The target is a Rieske domain-containing protein from a Chloroflexota bacterium, and the chain shown may be only one domain of it. Rieske domains hold an iron-sulfur cluster through two cysteines and two histidines. The binder is an antibody Fv, a heavy chain (H:) paired with a light chain (L:). Both the structures and the effects on binding described here were computed, and none has been tested at the bench.

Target sequence: MATRVAGRESAWDDRWPATFDQSLDWASGDFVEVAAVEDVEDGTLRAIEVDGQSLVLGNVDGKLYAVSGLCSHLGSKLALGSLHGPTLTCFAHLWTYDIRTGEPVWPPMARVAPGYRLRSHPVRIEGGKIWVSRRPGRRGLN

Starting design: VH: EVQLQQPGPVLVKPGPSVKISCKASGFTLTNSVVHWVKQSHGKSLEWIGLVDTYLDMTYYNQQFKGKATLTVDTSSSTAYMDLNSLTSEDSAVYYCTRDGDYEKFEYVWGTGTTVTVSS VL: QIVLTQSPALMAASPGEKVTITCSVSSSDKYVLIHWYQQKSETSPKPWIYGVNKLQSGVPVRFSGSGSGTSYSLTISSMEAEDAATYYCQQVGYDPWTFGGGTKLEIK

Structure prediction before any mutation:
């Protein structure tokens, strides 16, 4: 049995919902409190865990985004990487993503293949706390 | 403790090709990305391309596509660059590099190989 | 492709002076990640600063990196003789990866 070495495609591909829409109920417990707003300053990354899922939370000009916490290349922890504007760069092999959507920016082969996109989880702020959806949304739903 | 060893200076004639090795010691090239960089006399550095041994893929800067061929032999932990159709414009120092490790920000540069194409 | 323009191309500083080397990015609509390299005569470039502002292991704390948008800098808070070298910036994350033209820093 051969495992693809470019991340965990089967788990991640199976978990891409079509859109974040009205069927995701904010009040029903779909969201988990992960941090206080003051703990994630502009331009910083924070590792979080939601239901055993490794995610990374990033602040881009005051707006928060959450994506898969492991690089889709070889599984390095993205929280140890760099965030510059919306650009999230893995420290290991410099795979680069737009944290707002999870879309790869570099390398070019990662942009054309569906298996390398990071999962994007909706984020909400309420009561000075950051809440992250237990389930991924579509690109652009934050 | 980690090193990318390249051969010393080479002098070649225009026209044929040259193959430059890049031997890793202290680490392996499995699950690695190896880059090559050209430094011409009096000019800045130019990125040539990469080999990703995990994905078994090679990608070239468009300006070097057709000029350079990049390969890695993981069993010997050696990367190679083959430069074909040599002209005086290929005279430069060529470096191999490896990106960081999973646990360290350890970007490794090779020792460099000076290629001189005699006119 | 993204062009990096380093300024100045050549400078000199006395021991103890503050040094600032600038790297300007040709495209304002891309969020580049900047690395810096130190290269001394007859040697390979050494990784120096990565991810705009993170020092490589063994780099003296008098070095720092900063910047955003189209302007990035390498700063030496107090020049030392051993800091005389050529410094290159590099952008990563956008195809093709590109380097600046270099800044040669000499000791007075």
């Amino acid at each position: 049995m051969a495992t693809r070495v470019a991340g965990r495609e089967s788990a991640w591909d199976d978990r891409w919902p079509a859109t974040f829409d009205q069927s995701l109920d904010w009040a029903s417990g779909d969201f988990v409190e992960v941090a206080a707003v003051e703990d994630v300053e502009d331009g910083t990354l924070r590792a979080i865990e939601v239901d055993g899922q490794s995610l990374v939370l990033g602040n881009v000009d005051g707006k928060l985004y959450a994506v898969s916490g492991l690089c889709s290349h070889l599984g390095s922890k993205l929280a140890l990487g760099s965030l510059h504007g919306p650009t999230l760069t893995c420290f290991a092999h410099l795979w680069t993503y737009d944290i707002r959507t999870g879309e790869p920016v570099w390398p070019p082969m990662a942009r054309v293949a569906p298996g390398y996109r990071l999962r994007s989880h909706p984020v909400r702020i309420e009561g000075g706390k950051i809440w992250v959806s237990r389930r991924p949304g579509r690109r652009g739903l934050n | 403790e980690v090193q990318l060893q390249q051969p010393g200076p080479v002098l070649v004639k225009p026209g044929p090709s040259v193959k430059i090795s890049c031997k890793a010691s202290g680490f392996t090239l499995t699950n690695s990305v190896v880059h090559w960089v050209k430094q011409s006399h009096g000019k800045s550095l130019e990125w040539i391309g990469l080999v990703d041994t995990y994905l078994d893929m090679t990608y070239y800067n468009q300006q070097f596509k057709g000029k350079a061929t990049l390969t890695v032999d993981t069993s010997s932990s050696t990367a190679y660059m083959d430069l074909n159709s040599l002209t005086s414009e290929d005279s430069a120092v060529y470096y191999c590099t490896r990106d960081g490790d999973y646990e360290k920000f350890e970007y490794v540069w090779g020792t460099g190989t000076t290629v001189t194409v005699s006119s | 492709q993204i062009v990096l323009t380093q300024s100045p191309a050549l400078m000199a500083a006395s021991p103890g002076e503050k040094v600032t080397i600038t790297c300007s990015v040709s495209s304002s609509d891309k969020y580049v990640l900047i690395h810096w390299y130190q290269q001394k005569s007859e040697t390979s470039p050494k990784p120096w600063i990565y991810g705009v502002n993170k020092l490589q292991s063994g780099v003296p704390v008098r070095f720092s990196g900063s910047g955003s948008g189209t302007s990035y800098s390498l700063t030496i808070s107090s020049m030392e003789a051993e800091d005389a070298a050529t410094y290159y910036c590099q952008q990563v994350g956008y195809d093709p990866w590109t380097f600046g033209g270099g800044t040669k820093l000499e000791i007075k």

Residues are numbered sequentially along each chain shown, not by an antibody scheme. Those without a prefix belong to the target.

The site is a patch of strands and loops with a short helical edge at Pro108 and Met109. It is rich in histidines (His73, His84, His93) and in greasy or aromatic side chains (Leu74, Phe91, Leu94, Trp95, Trp106). In the starting model the heavy chain covered His73, Leu74, Phe91, His93 and the helical edge. The light chain covered the strand residues from Gly81 to Thr89, along with Leu94 and Trp106.

In the H:Tyr102Thr variant, recognition of the target was predicted to be better than in the starting design. This CDR-H3 tyrosine had rested against Leu74, while the threonine made only slight contact with Phe91. A visible contact was therefore lost, and the contacts do not explain the gain. The most one can infer is that the bulky aromatic ring was dispensable here. The threonine was carried forward in the working design.

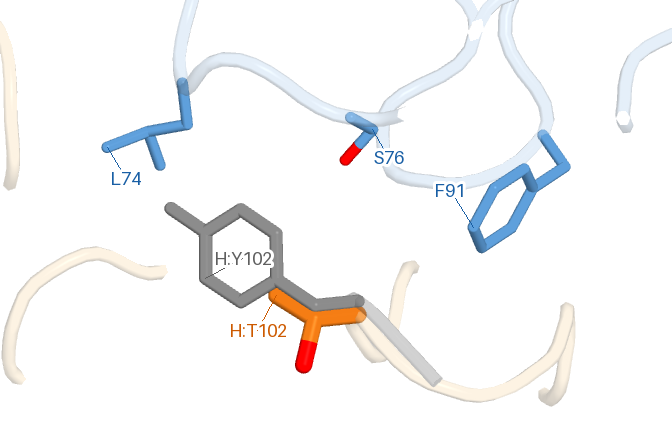
Close-up of H:Tyr102Thr, with the old side chain in gray, the new one in orange and target residues Leu74, Ser76 and Phe91 in blue. Only one of the repeated predictions is pictured each time, with dashes for its possible hydrogen bonds; the discussion ignores those that don't recur across predictions.

The H:Phe105Ile/L:Leu33Pro variant was predicted to gain affinity for the target. In CDR-H3, H:Phe105 had packed against Phe91 and Leu94, and the isoleucine kept only Phe91. In CDR-L1, L:Leu33 had lain on Ser82 and Thr89, and the proline moved to Thr87. Nearby, H:Asn31 now met Leu74 and L:Val52 met His84, while L:Lys54 gave up a hydrogen bond to the backbone of Gly81 and lay on Ser82 instead. Both new side chains are still nonpolar, which probably suits these surfaces, but the two effects cannot be separated. Both substitutions joined the working design.

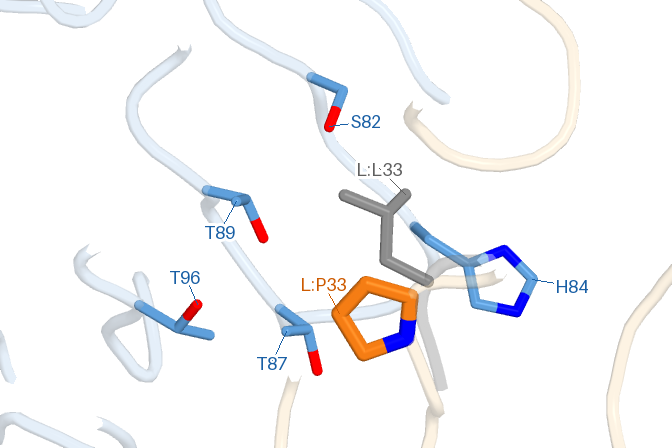
Close-up of L:Leu33Pro, with target residues Ser82, His84, Thr87, Thr89 and Thr96.

It seemed that H:Asp99Ser/L:Tyr94His, when placed in the working design, was unfavorable to binding, at least as predicted. In CDR-H3, H:Ser99 still packed on His93, as the aspartate had. In CDR-L3, L:Tyr94 had covered Val105, and the histidine held no lasting contact. The L:Tyr31 backbone bond to Thr87 and the L:Val92 contact with Leu94 also disappeared, despite new contacts from L:Tyr50. Losing the larger aromatic ring over Val105 may have contributed, though the pair was tested only together. The working design stayed as it was.

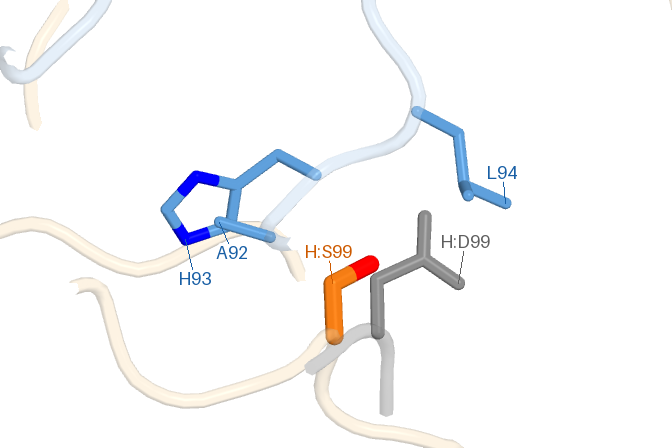
Close-up of H:Asp99Ser, with target residues Ala92, His93 and Leu94.

The predicted affinity class for H:Tyr54His/L:Val32Gly was severely compromised. In CDR-H2, H:Tyr54 had packed on both His73 and Leu74, and the histidine kept only Leu74. In CDR-L1, residue L:32 grazed His84 before and after. L:Tyr72, a framework residue, lost its hydrogen bond to His84, and L:Pro33 shifted from Thr87 to His84 and Thr89. Glycine may have loosened this loop, since it is the most flexible residue, but the pairing leaves the cause open. Neither substitution was kept.

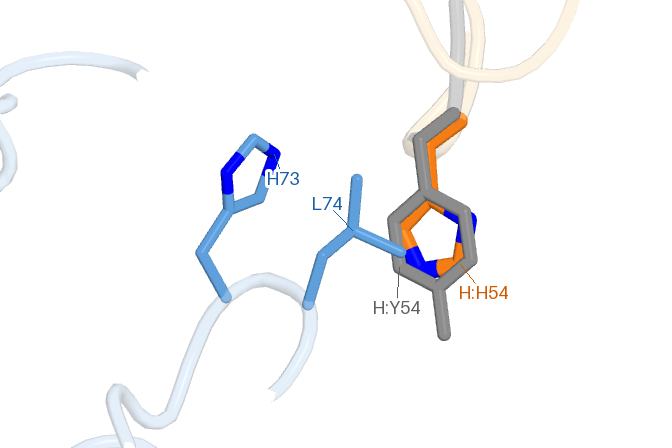
Close-up of H:Tyr54His, with target residues His73 and Leu74.

In the L:Val52Thr variant, recognition of the target was predicted to be poorer than in the working design. This CDR-L2 valine had packed on His84, and the threonine formed a hydrogen bond to the same histidine. L:Lys54 also regained its bond to the backbone of Gly81. Against that, L:Tyr31 lost its backbone bond to Thr87 and L:His35 lost its contact with Leu94. The likely lesson is that one added polar contact did not repay the losses around it. The valine stayed.

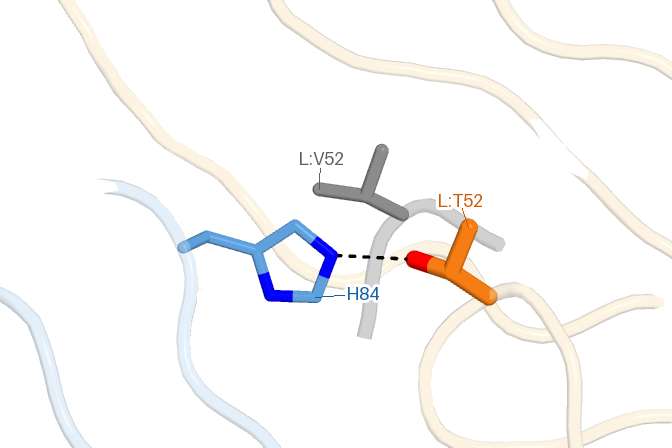
Close-up of L:Val52Thr, with target residue His84.

The H:Asn31Met/L:Trp97Phe variant was predicted to lose a great deal of affinity for the target. In the working design, H:Asn31 in CDR-H1 packed on Leu74 and its backbone bonded to His93, while L:Trp97 in CDR-L3 spanned Leu94 and Trp106. With both replaced, the model gave no dependable placement of the binder, so there were no new contacts to interpret. Phenylalanine is smaller than tryptophan and may have filled that space less well, but the methionine could equally be at fault. The working design was unchanged.

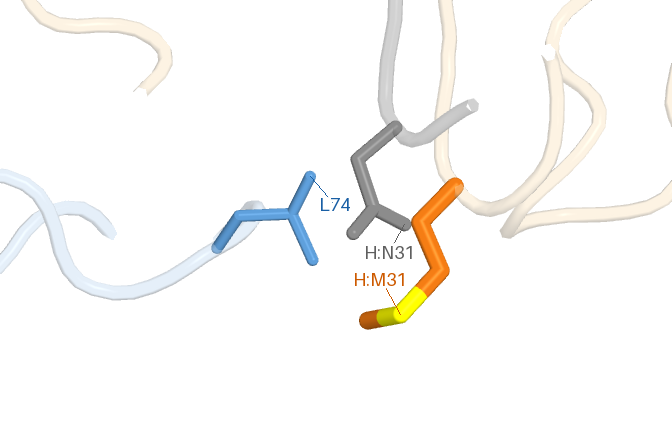
Close-up of H:Asn31Met, with target residue Leu74.

It seemed that H:Gly100Ser, when placed in the working design, was strongly unfavorable to binding, again by prediction. This CDR-H3 glycine had made backbone hydrogen bonds to the backbone of Ala92 and to His93. The serine made neither and only brushed Phe91 and Ala92. Contacts from H:Leu55 to His73, H:Tyr59 to Pro108 and L:Tyr31 to Thr87 went too. With a single substitution, the effect belongs to this position, and even a small side chain probably took up room the close backbone approach needed. The glycine stayed.

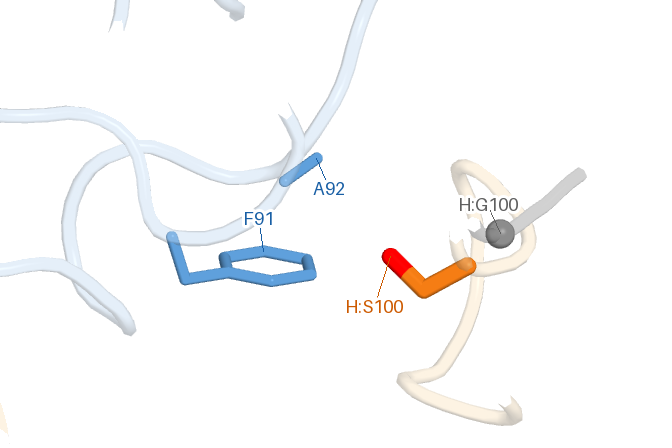
Close-up of H:Gly100Ser, with the old binder laid onto the new pose and target residues Phe91 and Ala92.

The predicted affinity class for H:Asp101Tyr/L:Val92Leu was again severely compromised. In CDR-H3, residue H:101 only skimmed Phe91 and Ala92, whether aspartate or tyrosine. In CDR-L3, L:Leu92 packed on Leu94 just as the valine had, and L:Lys54 even gained a bond to the backbone of Gly81. The contacts do not explain so large a drop, nor do they show which substitution caused it. Both were dropped.

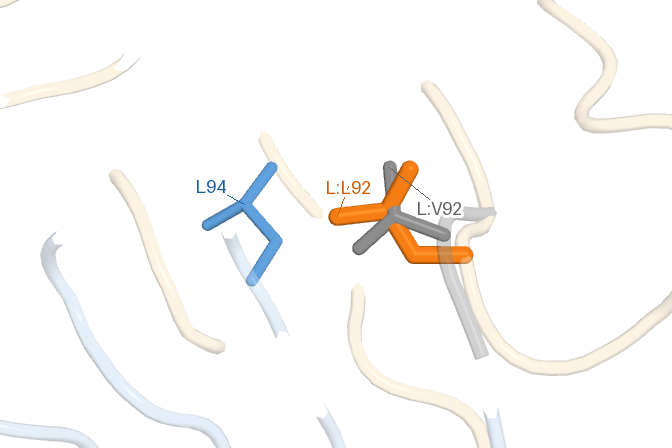
Close-up of L:Val92Leu, with target residue Leu94.

In the L:Gly51Lys variant, recognition of the target was predicted to be far poorer than in the working design. The CDR-L2 glycine barely reached Ser82, so it contributed little contact of its own. With lysine there, the model no longer placed the binder with any confidence. A long, charged side chain probably did not fit where glycine had left the surfaces close together. The glycine was retained.

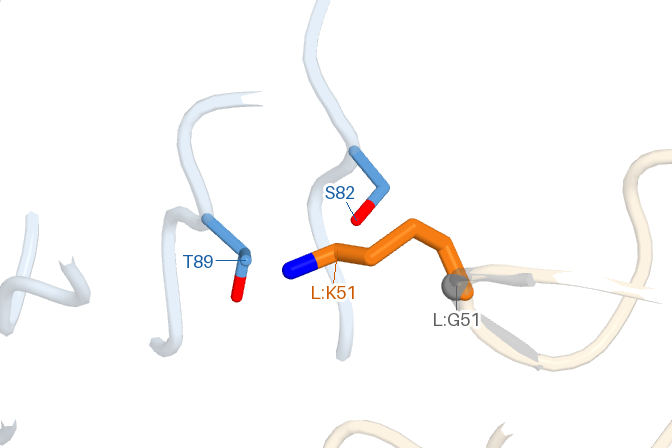
Close-up of L:Gly51Lys, with the variant laid onto the earlier design's pose and target residues Ser82 and Thr89.

The H:Lys104Arg/L:Tyr31Ser variant was predicted to lose much of its affinity for the target. The CDR-H3 change kept the positive charge, and either residue only grazed Phe91. In CDR-L1, L:Tyr31 had packed across His84, Gly85 and Pro86, with its backbone bonded to Thr87, whereas the serine just touched His84. L:Tyr72 also lost its contacts with His84. Serine is probably too small to cover this surface, although the arginine's share was not isolated. The working design stood.

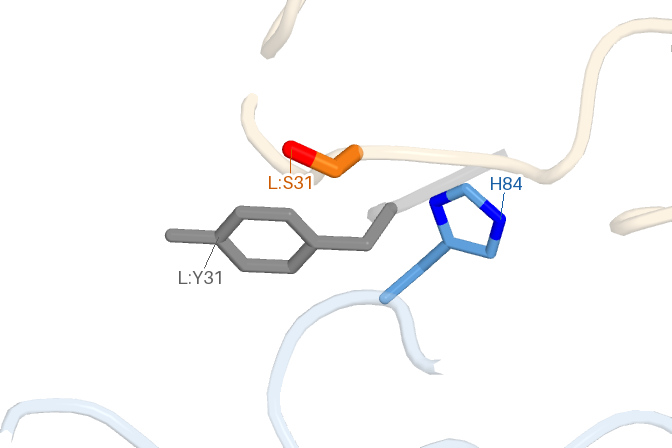
Close-up of L:Tyr31Ser, with the old binder laid onto the new pose and target residue His84.

It seemed that H:Tyr54Phe/L:Gly51Asn, when placed in the working design, was inconsequential for binding, with predicted affinity about the same. H:Phe54 packed on His73 and Leu74 exactly as the tyrosine had, which suggests that the tyrosine's hydroxyl mattered little. L:Asn51 packed on Ser82 and hydrogen-bonded to it, yet this brought no net predicted gain. The two effects could still have offset each other. Neither substitution was adopted.

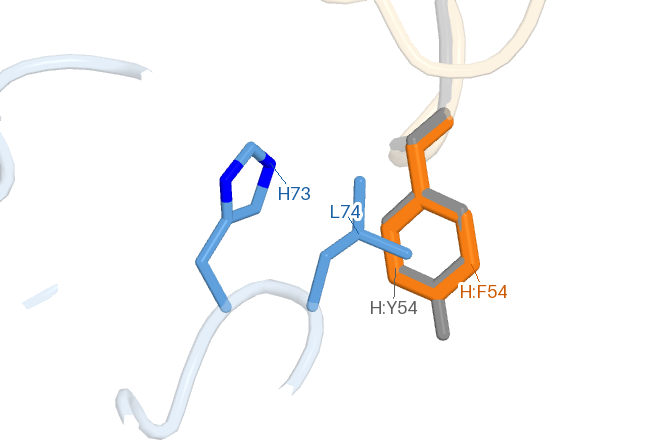
Close-up of H:Tyr54Phe, with target residues His73 and Leu74.

The predicted affinity class for L:Gly51Tyr was compromised. Where the glycine had only touched Ser82, the tyrosine packed on Ser82, Thr89 and Leu94, and its side chain bonded to the backbone of Cys90. L:Lys54 lost its contact with Ser82. On contacts alone this looks like an improvement, so the model's verdict is not explained by them, though the ring's bulk may have carried a cost. The glycine remained.

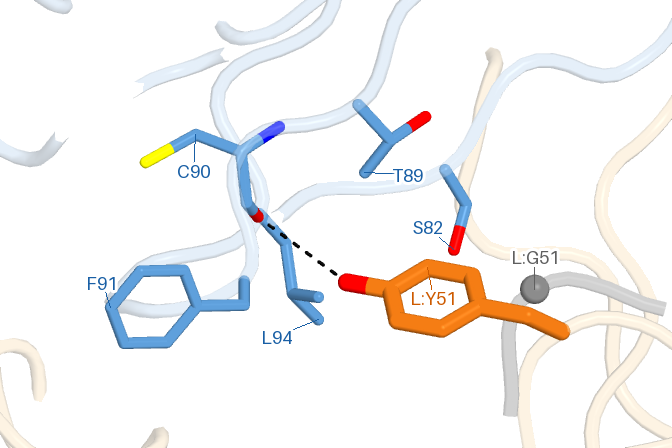
Close-up of L:Gly51Tyr, with target residues Ser82, Thr89, Cys90, Phe91 and Leu94.

In the H:Tyr54His/H:Asp99Ser variant, recognition of the target was predicted to improve over the working design. H:His54 gave up His73 but kept Leu74. H:Ser99 still packed on His93 and now also formed a side-chain hydrogen bond to the backbone of Ala92. That bond, made by a small, uncharged residue, may account for part of the gain. Each substitution had appeared earlier in a losing pair, a reminder that a pair's result does not settle the value of either member. Both now entered the working design.

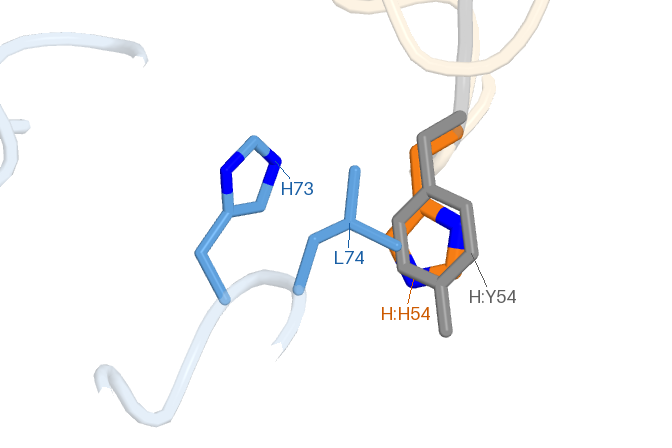
Close-up of H:Tyr54His, with target residues His73 and Leu74.

The L:Val52Thr/L:Trp97Tyr variant was predicted to lose affinity for the target. L:Thr52 again exchanged packing on His84 for a hydrogen bond, and L:Tyr97 kept Leu94 but let go of Trp106. The backbone bonds from H:Asn31 to His93 and from L:Tyr31 to Thr87 were lost as well. The threonine had already been unfavorable alone, so the tyrosine's own effect is uncertain, though its smaller ring may have covered less of the site. The working design did not change.

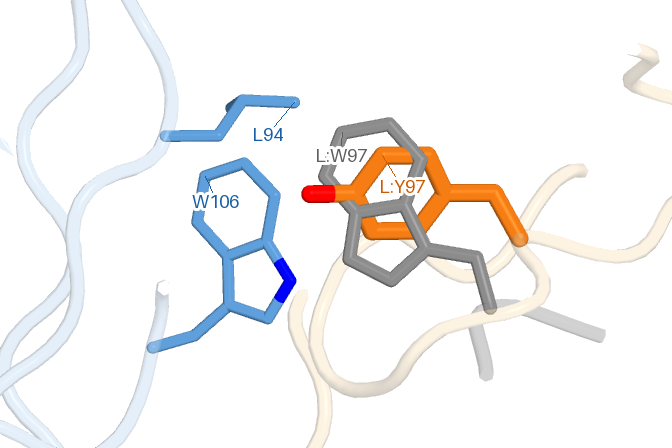
Close-up of L:Trp97Tyr, with target residues Leu94 and Trp106.

It seemed that L:Tyr31Ala/L:Gly93Glu, when placed in the working design, was highly unfavorable to binding, as predicted. L:Ala31 kept His84 but lost Gly85, Pro86 and the backbone bond to Thr87. In CDR-L3, L:Glu93 packed on Val105, which L:Tyr94 no longer touched. Alanine's small size probably left the Gly85-Pro86 surface exposed, and a negative charge beside nonpolar Val105 may not have helped, but the two were not separated. Both were rejected.

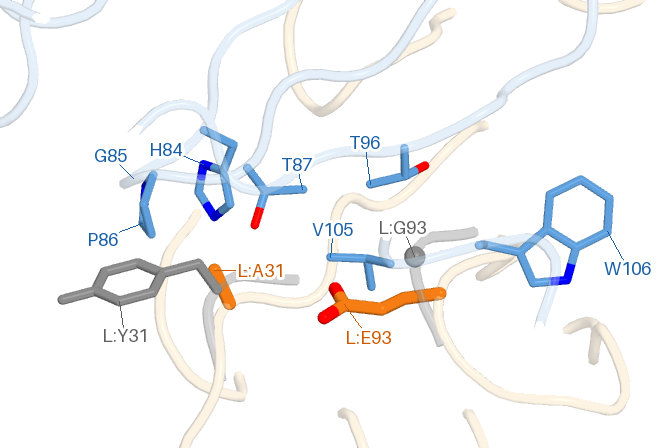
Close-up of L:Tyr31Ala and L:Gly93Glu, with target residues His84, Gly85, Pro86, Thr87, Thr96, Val105 and Trp106.

The best design overall was therefore the H:Tyr54His/H:Asp99Ser variant, which also carried H:Tyr102Thr, H:Phe105Ile and L:Leu33Pro. Its predicted affinity was far better than that of the starting design.

Final design: VH: EVQLQQPGPVLVKPGPSVKISCKASGFTLTNSVVHWVKQSHGKSLEWIGLVDTHLDMTYYNQQFKGKATLTVDTSSSTAYMDLNSLTSEDSAVYYCTRSGDTEKIEYVWGTGTTVTVSS VL: QIVLTQSPALMAASPGEKVTITCSVSSSDKYVPIHWYQQKSETSPKPWIYGVNKLQSGVPVRFSGSGSGTSYSLTISSMEAEDAATYYCQQVGYDPWTFGGGTKLEIK

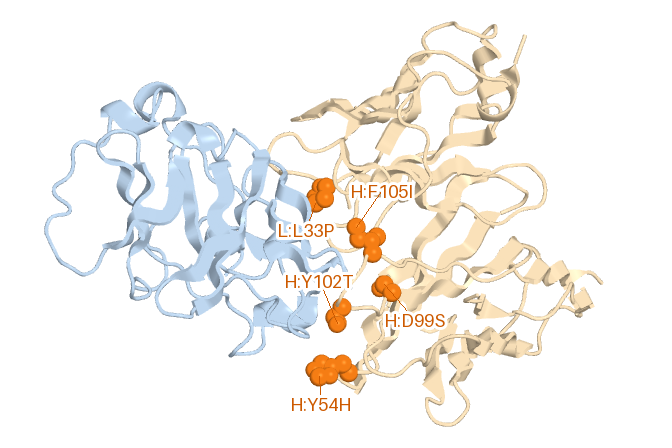
The whole final complex, with the target in pale blue, the binder in pale orange and the side chains that differ from the start as orange spheres.

Taken together, the predictions favor a binder that meets this target with a close-fitting CDR-H3 and a mostly aromatic and nonpolar light chain. Glycine at H:100 has the clearest support, because serine alone cost the backbone bonds to Ala92 and His93. Beside it, a small polar serine at H:99 can reach the backbone of Ala92, although it did so in only one of its two pairings. Threonine at H:102 was favored on its own, and isoleucine at H:105 keeps a nonpolar contact with Phe91. At H:54, tyrosine, phenylalanine and histidine all reached Leu74, so the position looks tolerant.

On the light chain, the predictions favor a large aromatic residue at L:31 to cover His84, Gly85 and Pro86, and tryptophan at L:97 to span Leu94 and Trp106. In both cases the smaller replacements were tested only alongside other changes. Valine at L:52 was preferred to threonine against His84, and proline at L:33 arrived in a favorable pair. At L:51, lysine and tyrosine are best avoided, while asparagine was tolerated in the one pairing tried. The broader caution is that extra contacts did not guarantee better predicted binding, so a new hydrogen bond is worth little if the surrounding fit is lost.